# Fitting a minibinder to a bacterial PX domain-containing protein

A histidine sits partway along one helix of the target, offering a ring that can both pack against a neighbour and form hydrogen bonds. The target is a PX domain-containing protein from Flavobacteriaceae, and its partner here is a 76-residue helical minibinder. All structures and binding outcomes below are computed, and none is measured.

Target sequence: MKKYPDFEKLNRLLVASFEAEKLYYNAAMEAQKTELKRFLNYMSVERNRMSHDISNELHSRDIEPLKEDVEKNILDHSKSIPQNVDLATAIKQCLSRDRNNIKRYDELLERKELPDSVLTILERQRQKIDQYITEVEKHLK

Starting binder: QKSKFEKYLEFYKKFMKAVDKIYTNKKITDKEVIKLKEDLLKELKKNSKDYDSYYYDRIERHIKNIYKIYKEDLKK

The predicted pose of the binder on its target:
């Protein structure tokens, strides 16, 4: 059976996806306009979907998916909107996380030390994040 | 024989189908969103022994958060 050393890096990408999810949820809570609030929450849910696709690939290969921080109630917690960070700053933080996560995707895709089926999933997710960055940036002008 | 994680992922797919309805149906009403949330929470609670507590707490939080965000678009 071929060993794939990058499943550990994939598991770390999973955790990075949880962080993007949290940031987008926090930005959604800062938004005042209904349409923007719903859009930013959808961005959060899409990162959550990506994390579950990664978790499924890990689990199917008997690798335990890493869990988010033990402070798992951050999204439900009133201090998950801890400061009066303005919306533009919150969105910029989301974009920064997305761009850092793309670097993680690109490293895994360049190394090719994962099964082809996993690499296909990662390429699709990376493309989606890149498209989403364009949509999110429209809200910064 | 499905593991607890696999049963969780099957439920997660139902959750994501509900989310997709909420975000793709531009005419969805608050009443329909509330019903989707209530149906998901009822099924989750009914099958609570099928899931690891971490995943149970996490998906319950996400279901509630969708409802909260939707309701916080203010007036009714």
């Amino acid at each position: 059976m071929k060993k794939y050393p990058d499943f550990e890096k994939l598991n770390r990408l999973l955790v990075a996806s949880f962080e993007a999810e949290k940031l987008y949820y926090n930005a959604a809570m800062e938004a005042q306009k209904t349409e923007l609030k719903r859009f930013l929450n959808y961005m959060s849910v899409e990162r959550n979907r990506m994390s579950h696709d990664i978790s499924n690939e890990l689990h199917s290969r008997d690798i335990e998916p890493l869990k988010e921080d033990v402070e798992k109630n951050i999204l439900d917690h009133s201090k998950s909107i801890p400061q009066n960070v303005d919306l533009a700053t919150a969105i910029k933080q989301c974009l920064s996380r997305d761009r850092n996560n793309i670097k993680r995707y690109d490293e895994l895709l360049e190394r090719k030390e994962l099964p082809d089926s996993v690499l296909t999933i990662l390429e699709r997710q990376r493309q989606k994040i890149d498209q989403y960055i364009t949509e999110v940036e429209k809200h910064l002008k | 024989q499905k593991s607890k994680f696999e049963k969780y992922l099957e439920f997660y797919k139902k959750f994501m189908k509900a989310v997709d309805k909420i975000y793709t149906n531009k005419k969805i009403t608050d009443k329909e969103v509330i019903k989707l949330k209530e149906d998901l929470l009822k099924e989750l609670k009914k099958n609570s022994k099928d899931y690891d507590s971490y995943y149970y707490d996490r998906i319950e939080r996400h279901i509630k958060n969708i409802y909260k965000i939707y309701k916080e678009d203010l007036k009714k």

The histidine is the target's H52. Binder helix 1 runs past it, helix 3 lies near the target's F18 and E21, and helix 4 meets the target's T34, K37 and R38. Each mutant is made from the best design so far, called the reference, and is compared with it. Mutations are always in the binder and carry forward only when they improve the prediction.

## Helices 3 and 4 at the rim

Per the model, D57E probably leaves recognition of the target intact. Neither aspartate nor the longer glutamate makes a steady contact from this spot on helix 3, so the extra reach seems to have no use. The starting design remains the reference.

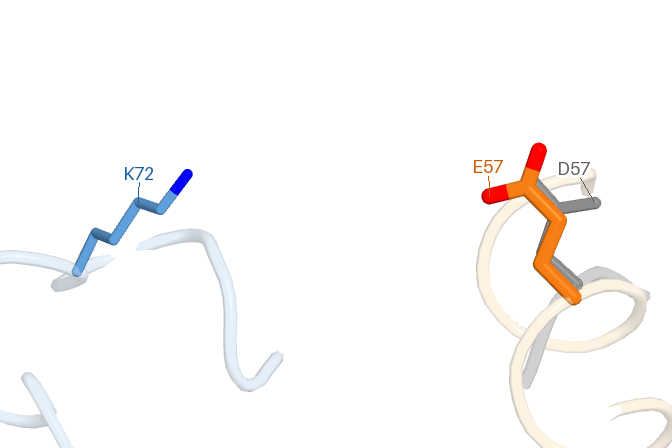
D57E near target K72, with the old side chain in gray, the new one in orange and the target's residues in blue. Throughout, dashed lines are the polar contacts of just the one model drawn; the discussion ignores those that don't recur across predictions.

The D73E variant looks like neither a better nor a worse binder than the reference in the prediction. On helix 4, aspartate rests against the target's T34 and forms a salt bridge with its R38. Glutamate gives up the bridge and adds a hydrogen bond to T34, apparently at no net cost.

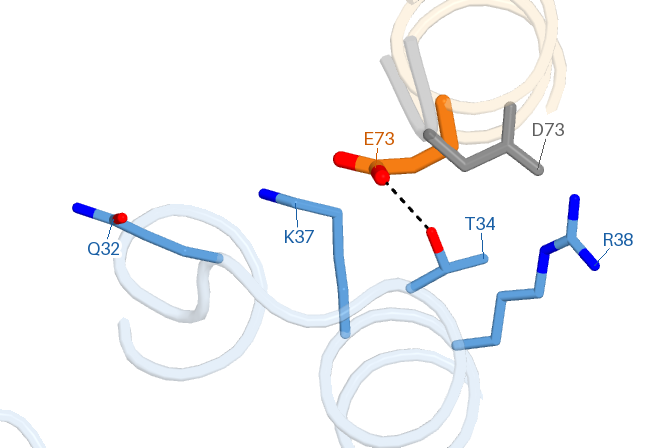
D73E with target Q32, T34, K37 and R38.

## Helix 1 along the target's central helix

Should Y12H be made, recognition of the target is predicted to improve. Tyrosine lies against the target's N48 and H52 and hydrogen bonds to N48 and the backbone of R49. The smaller histidine still touches H52 and now hydrogen bonds to both N48 and H52. Its ring nitrogens can donate or accept hydrogen bonds, which may suit this polar patch. Y12H enters the reference.

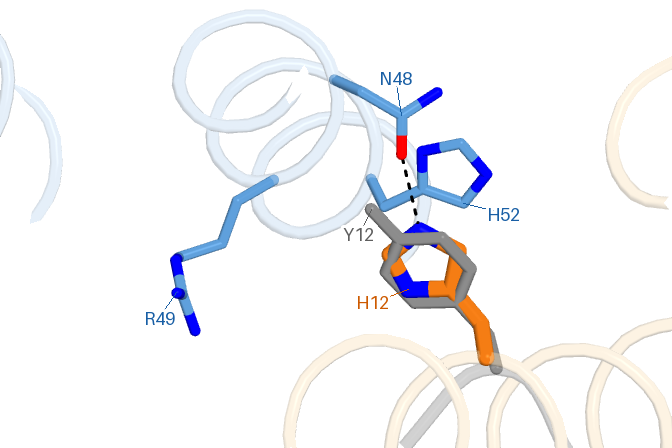
Y12H with target N48, R49 and H52.

According to the model, Y23F probably preserves recognition. Farther along helix 1, removing the hydroxyl costs a hydrogen bond to the target's N41, but the ring still sits against R38, N41 and Y42. The hydroxyl seems dispensable.

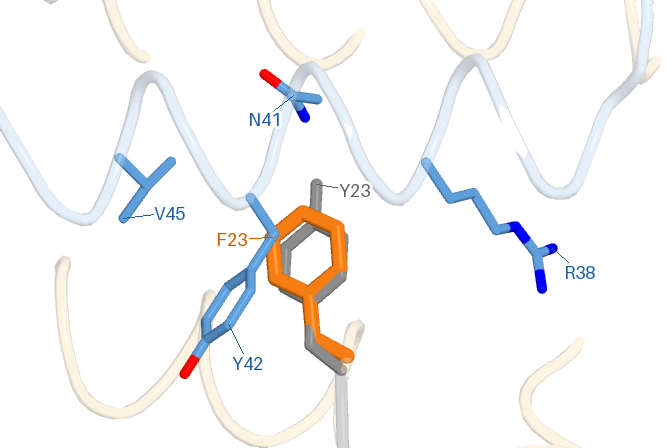
Y23F with target R38, N41, Y42 and V45.

The H12N variant is modelled as a worse binder than the reference. Asparagine keeps the hydrogen bond to the target's N48 and still touches H52, but no longer hydrogen bonds to it. An amide appears to be an incomplete substitute for the polar ring.

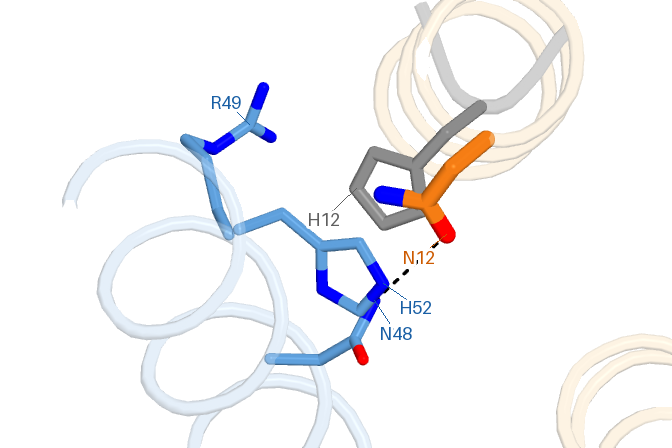
H12N with target N48, R49 and H52.

If H12F is made, recognition is expected to deteriorate. Phenylalanine lies against the target's N48, R49 and H52, but its side chain cannot make histidine's hydrogen bonds. A ring alone does not seem to be enough either.

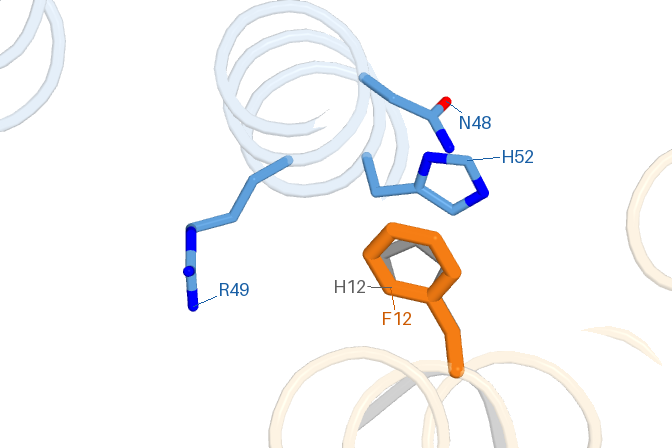
H12F with target N48, R49 and H52.

## The flanks of the central patch

Per the model, R58V probably leaves recognition unchanged. This arginine on helix 3 forms a salt bridge with the target's E21 and leans on its F18, I74 and L75, whereas valine only grazes E68. The contacts do not explain why so much can go, though exposed salt bridges often add little because water already satisfies their charges.

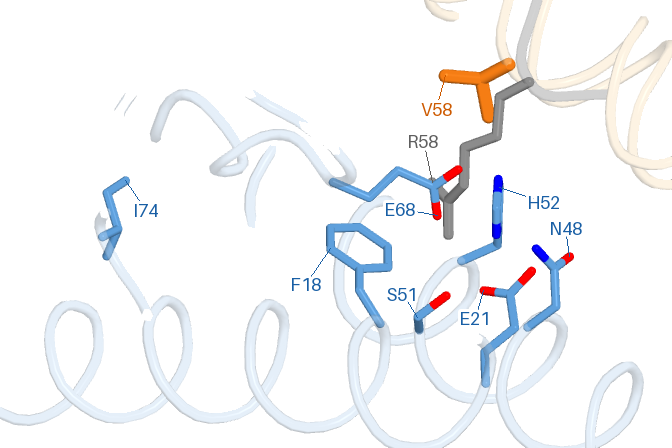
R58V with target F18, E21, N48, S51, H52, E68 and I74.

The F5Y variant looks about equal to the reference in predicted binding. Near the start of helix 1, phenylalanine covers the target's S55, H59 and P65. Tyrosine retains only the H59 contact, so this position seems to allow some variation in how a ring sits.

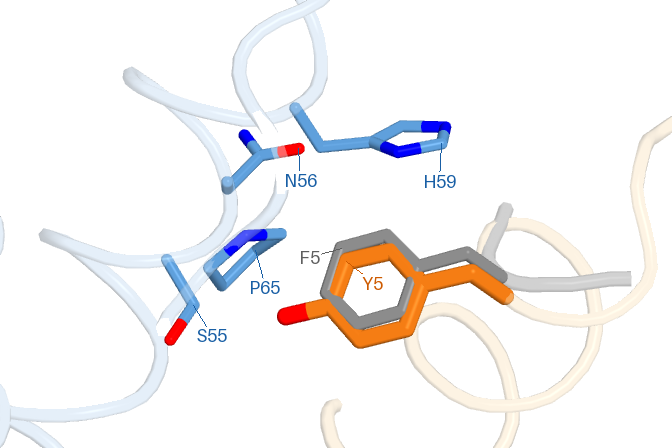
F5Y with target S55, N56, H59 and P65.

Should F5K and Y23T be made together, recognition is predicted to deteriorate sharply. Lysine leaves the target's S55, H59 and P65 and merely brushes N56. Threonine hardly reaches the target's R38, where tyrosine lay against R38, N41 and Y42, and the whole binder shifts. The two rings may anchor opposite ends of helix 1, but the loss cannot be assigned to either mutation alone.

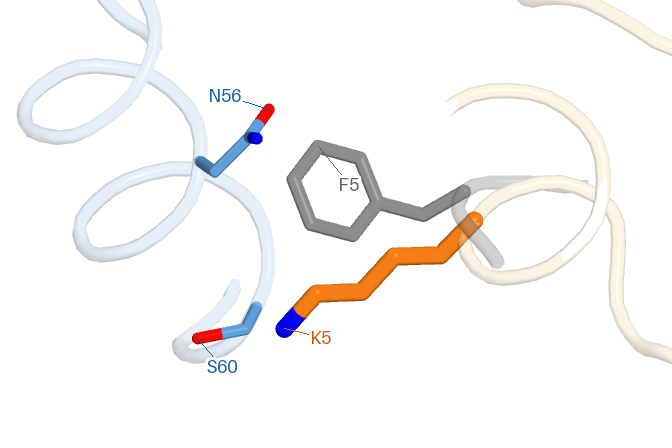
F5K with target N56 and S60, the old binder laid onto the new pose.

By the model's estimate, D73G probably leaves recognition intact. In the current reference, this aspartate simply rests on the target's T34, while glycine makes only glancing contact with T34 and R38. The side chain appears to contribute little.

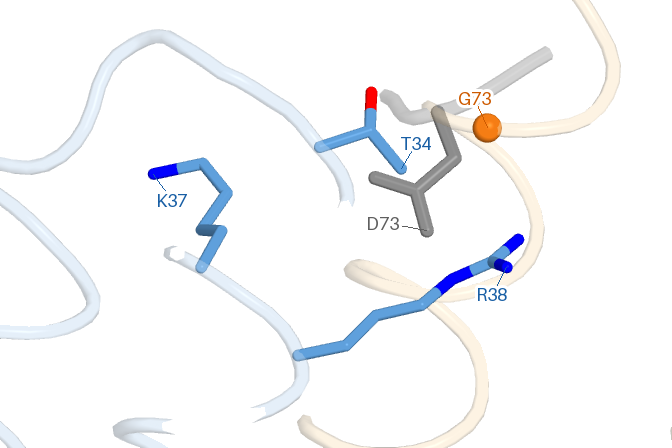
D73G with target T34, K37 and R38.

The H12K variant looks like a far worse binder than the reference in the model. Lysine keeps the hydrogen bond to the target's N48 and touches H52 without hydrogen bonding to it. The binder's Y8 also loses its hold on H52. A flexible, positive side chain near the target's R49 may add to the penalty.

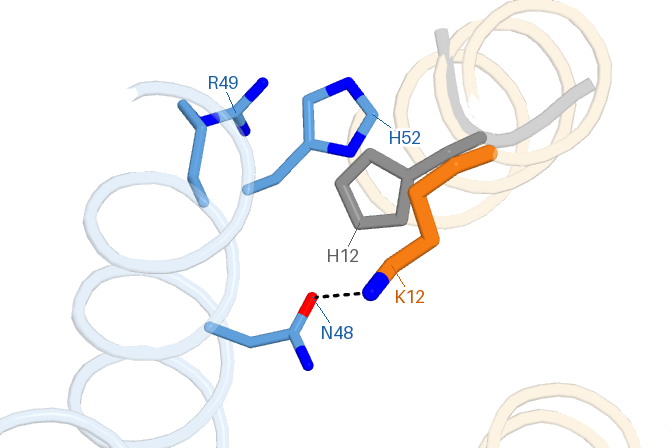
H12K with target N48, R49 and H52.

## Around the target's R38 and Y42

If Y70V is made, recognition is predicted to improve. On helix 4, tyrosine lies against the target's R38 and hydrogen bonds to it, while valine has no steady target contact. Elsewhere, the binder's L9 gains contact with target H52, and its H62 with target Y25. Removing bulk may let the binder settle differently, but the contacts give no clear cause. Y70V joins Y12H in the reference.

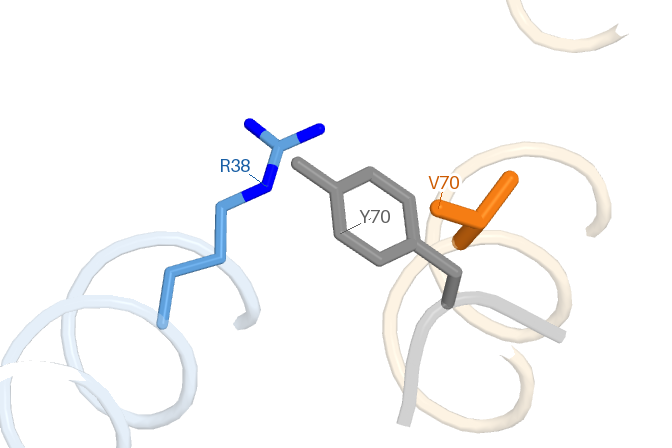
Y70V with target R38.

Per the model, D73A probably preserves recognition. In this reference, aspartate hydrogen bonds to the target's T34 and forms a salt bridge with R38. Alanine bonds to T34 through its backbone and touches K37 and R38, suggesting that the negative charge is unnecessary.

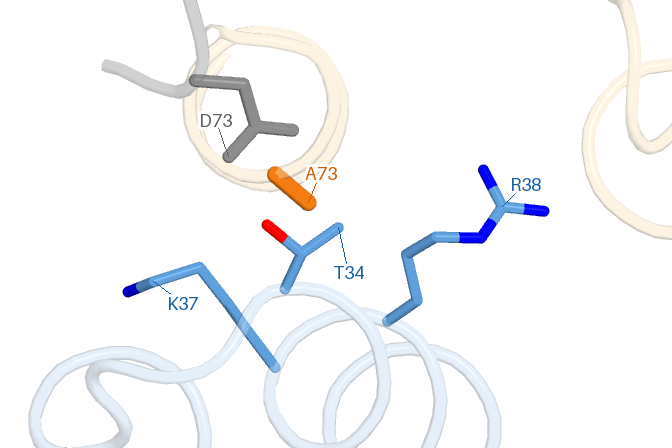
D73A with target T34, K37 and R38, the old binder laid onto the new pose.

The V19A variant is modelled as neither a better nor a worse binder than the reference. Valine on helix 1 meets the target's Y42 and V45, while alanine scarcely reaches V45. This small hydrophobic contact seems expendable, perhaps because larger neighbours hold the helix in place.

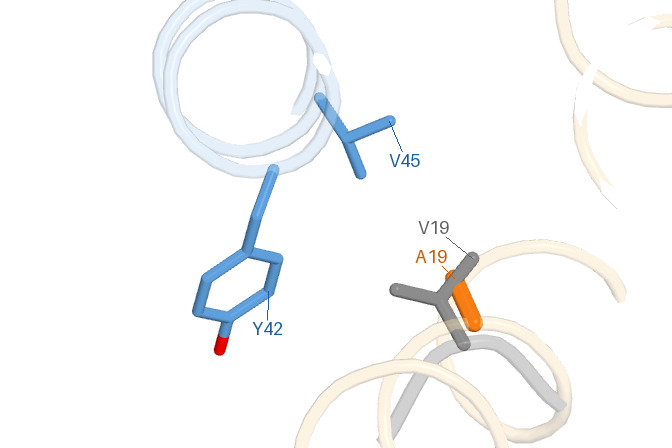
V19A with target Y42 and V45.

Should D73W be made, recognition is expected to continue unaltered. Tryptophan lies against the target's T34 and R38 without aspartate's hydrogen bond or salt bridge. Tolerance of both glycine and tryptophan suggests an open edge with room to spare.

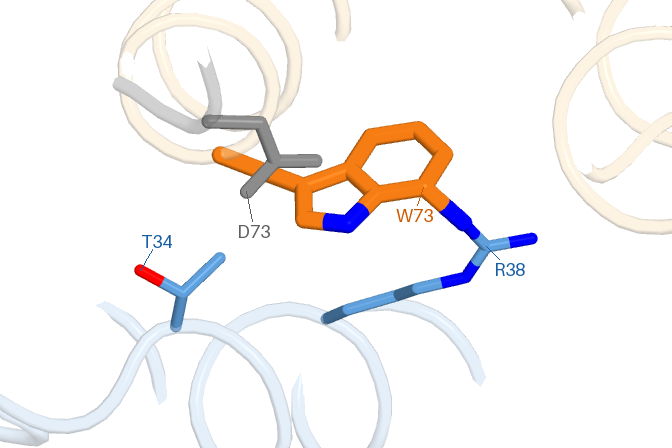
D73W with target T34 and R38.

According to the model, I69F probably impairs recognition. Isoleucine on helix 4 fits against the target's R38 and N41. Phenylalanine keeps N41 but leaves R38 for Y25, A28, M29 and K37, while the binder's H62 loses contact with target Y25. The larger ring may crowd its neighbours, so touching more of the target need not help.

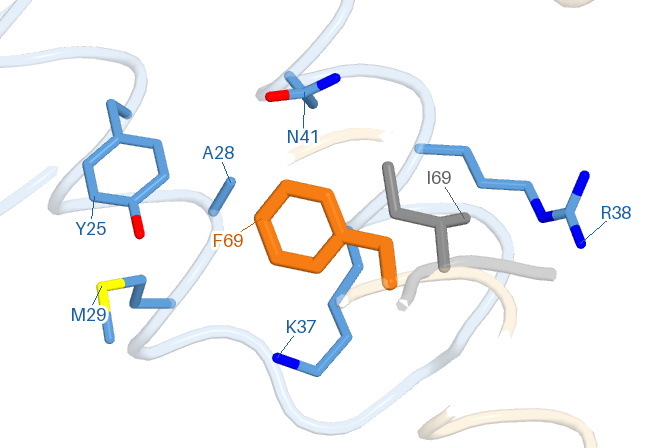
I69F with target Y25, A28, M29, K37, R38 and N41.

The D73P variant looks level with the reference in predicted binding. Proline gives up aspartate's interactions with the target's T34 and R38 and makes no steady replacement. Proline often disrupts helices, but this close to the end of the chain there may be little to disrupt.

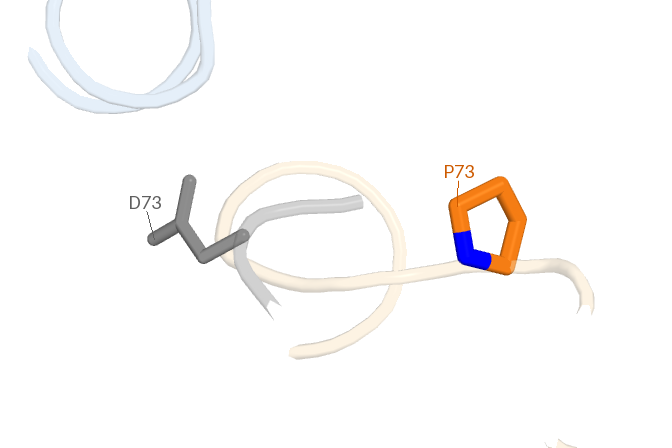
D73P, with the old binder laid onto the new pose and no target residue close enough to draw.

## Helix 3 and the neighbourhood of H52

If R61W is made, recognition is predicted to deteriorate. Arginine on helix 3 lies along the target's L75 and D76 and hydrogen bonds to the L75 backbone. Tryptophan instead meets the target's Y25 and H77, and the binder's H62 again loses Y25. A flexible, positive side chain may suit the area beside acidic D76 better than a rigid ring.

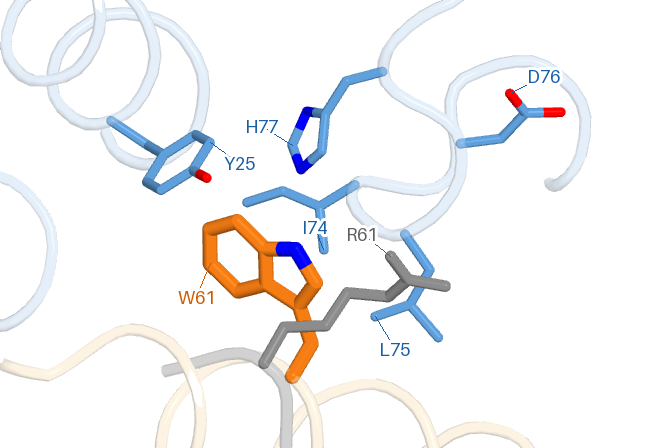
R61W with target Y25, I74, L75, D76 and H77.

Per the model, L9H together with Y54F probably enhances recognition. On helix 1, histidine keeps leucine's contacts with the target's H52 and N56 and adds a hydrogen bond to H52, although the binder's Y8 loses its own. On helix 3, phenylalanine gives up tyrosine's hydrogen bond to the target's E68 backbone and lies against F18, K67 and E68. Either the new polar contact or the broader packing could help, and the pair does not separate them. Both mutations are kept.

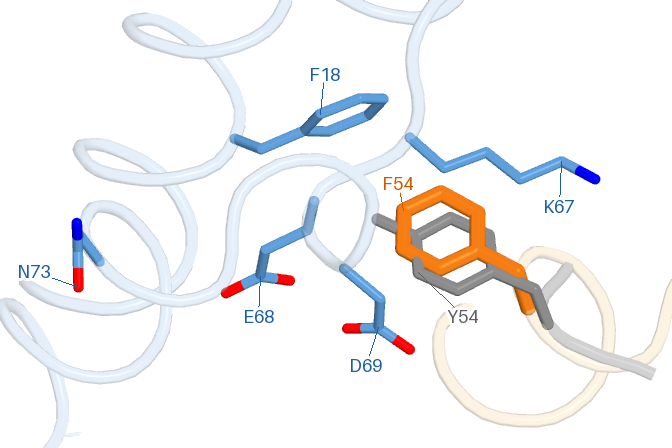
Y54F with target F18, K67, E68, D69 and N73.

## The whole interface

The best design carries L9H, Y12H, Y54F and Y70V. It is predicted to bind far better than the starting design, and its modelled interface is confident.

Final binder: QKSKFEKYHEFHKKFMKAVDKIYTNKKITDKEVIKLKEDLLKELKKNSKDYDSFYYDRIERHIKNIYKIVKEDLKK

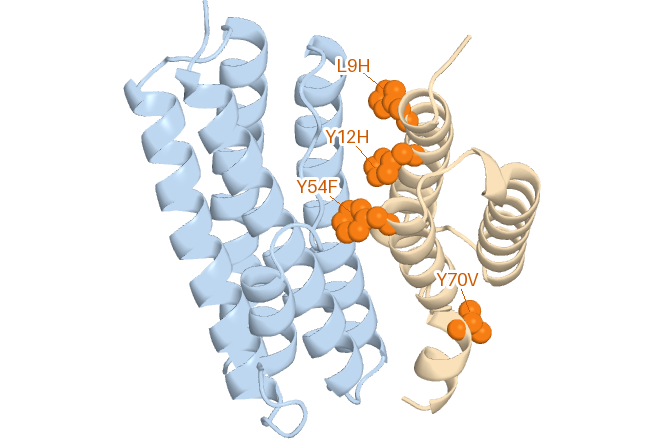
The final complex, with the target in pale blue, the binder in pale orange and the side chains that differ from the start as orange spheres.

The predictions favor a binder whose helix 1 presents polar rings to the target's N48 and H52. Binder position 12 gives the clearest lesson: histidine, the only residue tried there that hydrogen bonds to both, outperforms tyrosine, asparagine, phenylalanine and especially lysine. Histidine at position 9 and phenylalanine at 54 are favored as a pair. Aromatic rings at binder positions 5 and 23 appear to steady the ends of the helix against the target's H59 and its R38 and Y42, and replacing both with lysine and threonine is best avoided.

On helices 3 and 4, the predictions prefer arginine to tryptophan at 61, isoleucine to phenylalanine at 69, and valine to tyrosine at 70, all cautioning against bulky aromatics there. Binder positions 19, 57 and 58 tolerate the mutations tried, and 73 accepts everything tested. The binder's M16, D20 and H62 also meet the target, through packing on V45, a salt bridge to R49 and a hydrogen bond to E21 respectively, but their importance remains untested.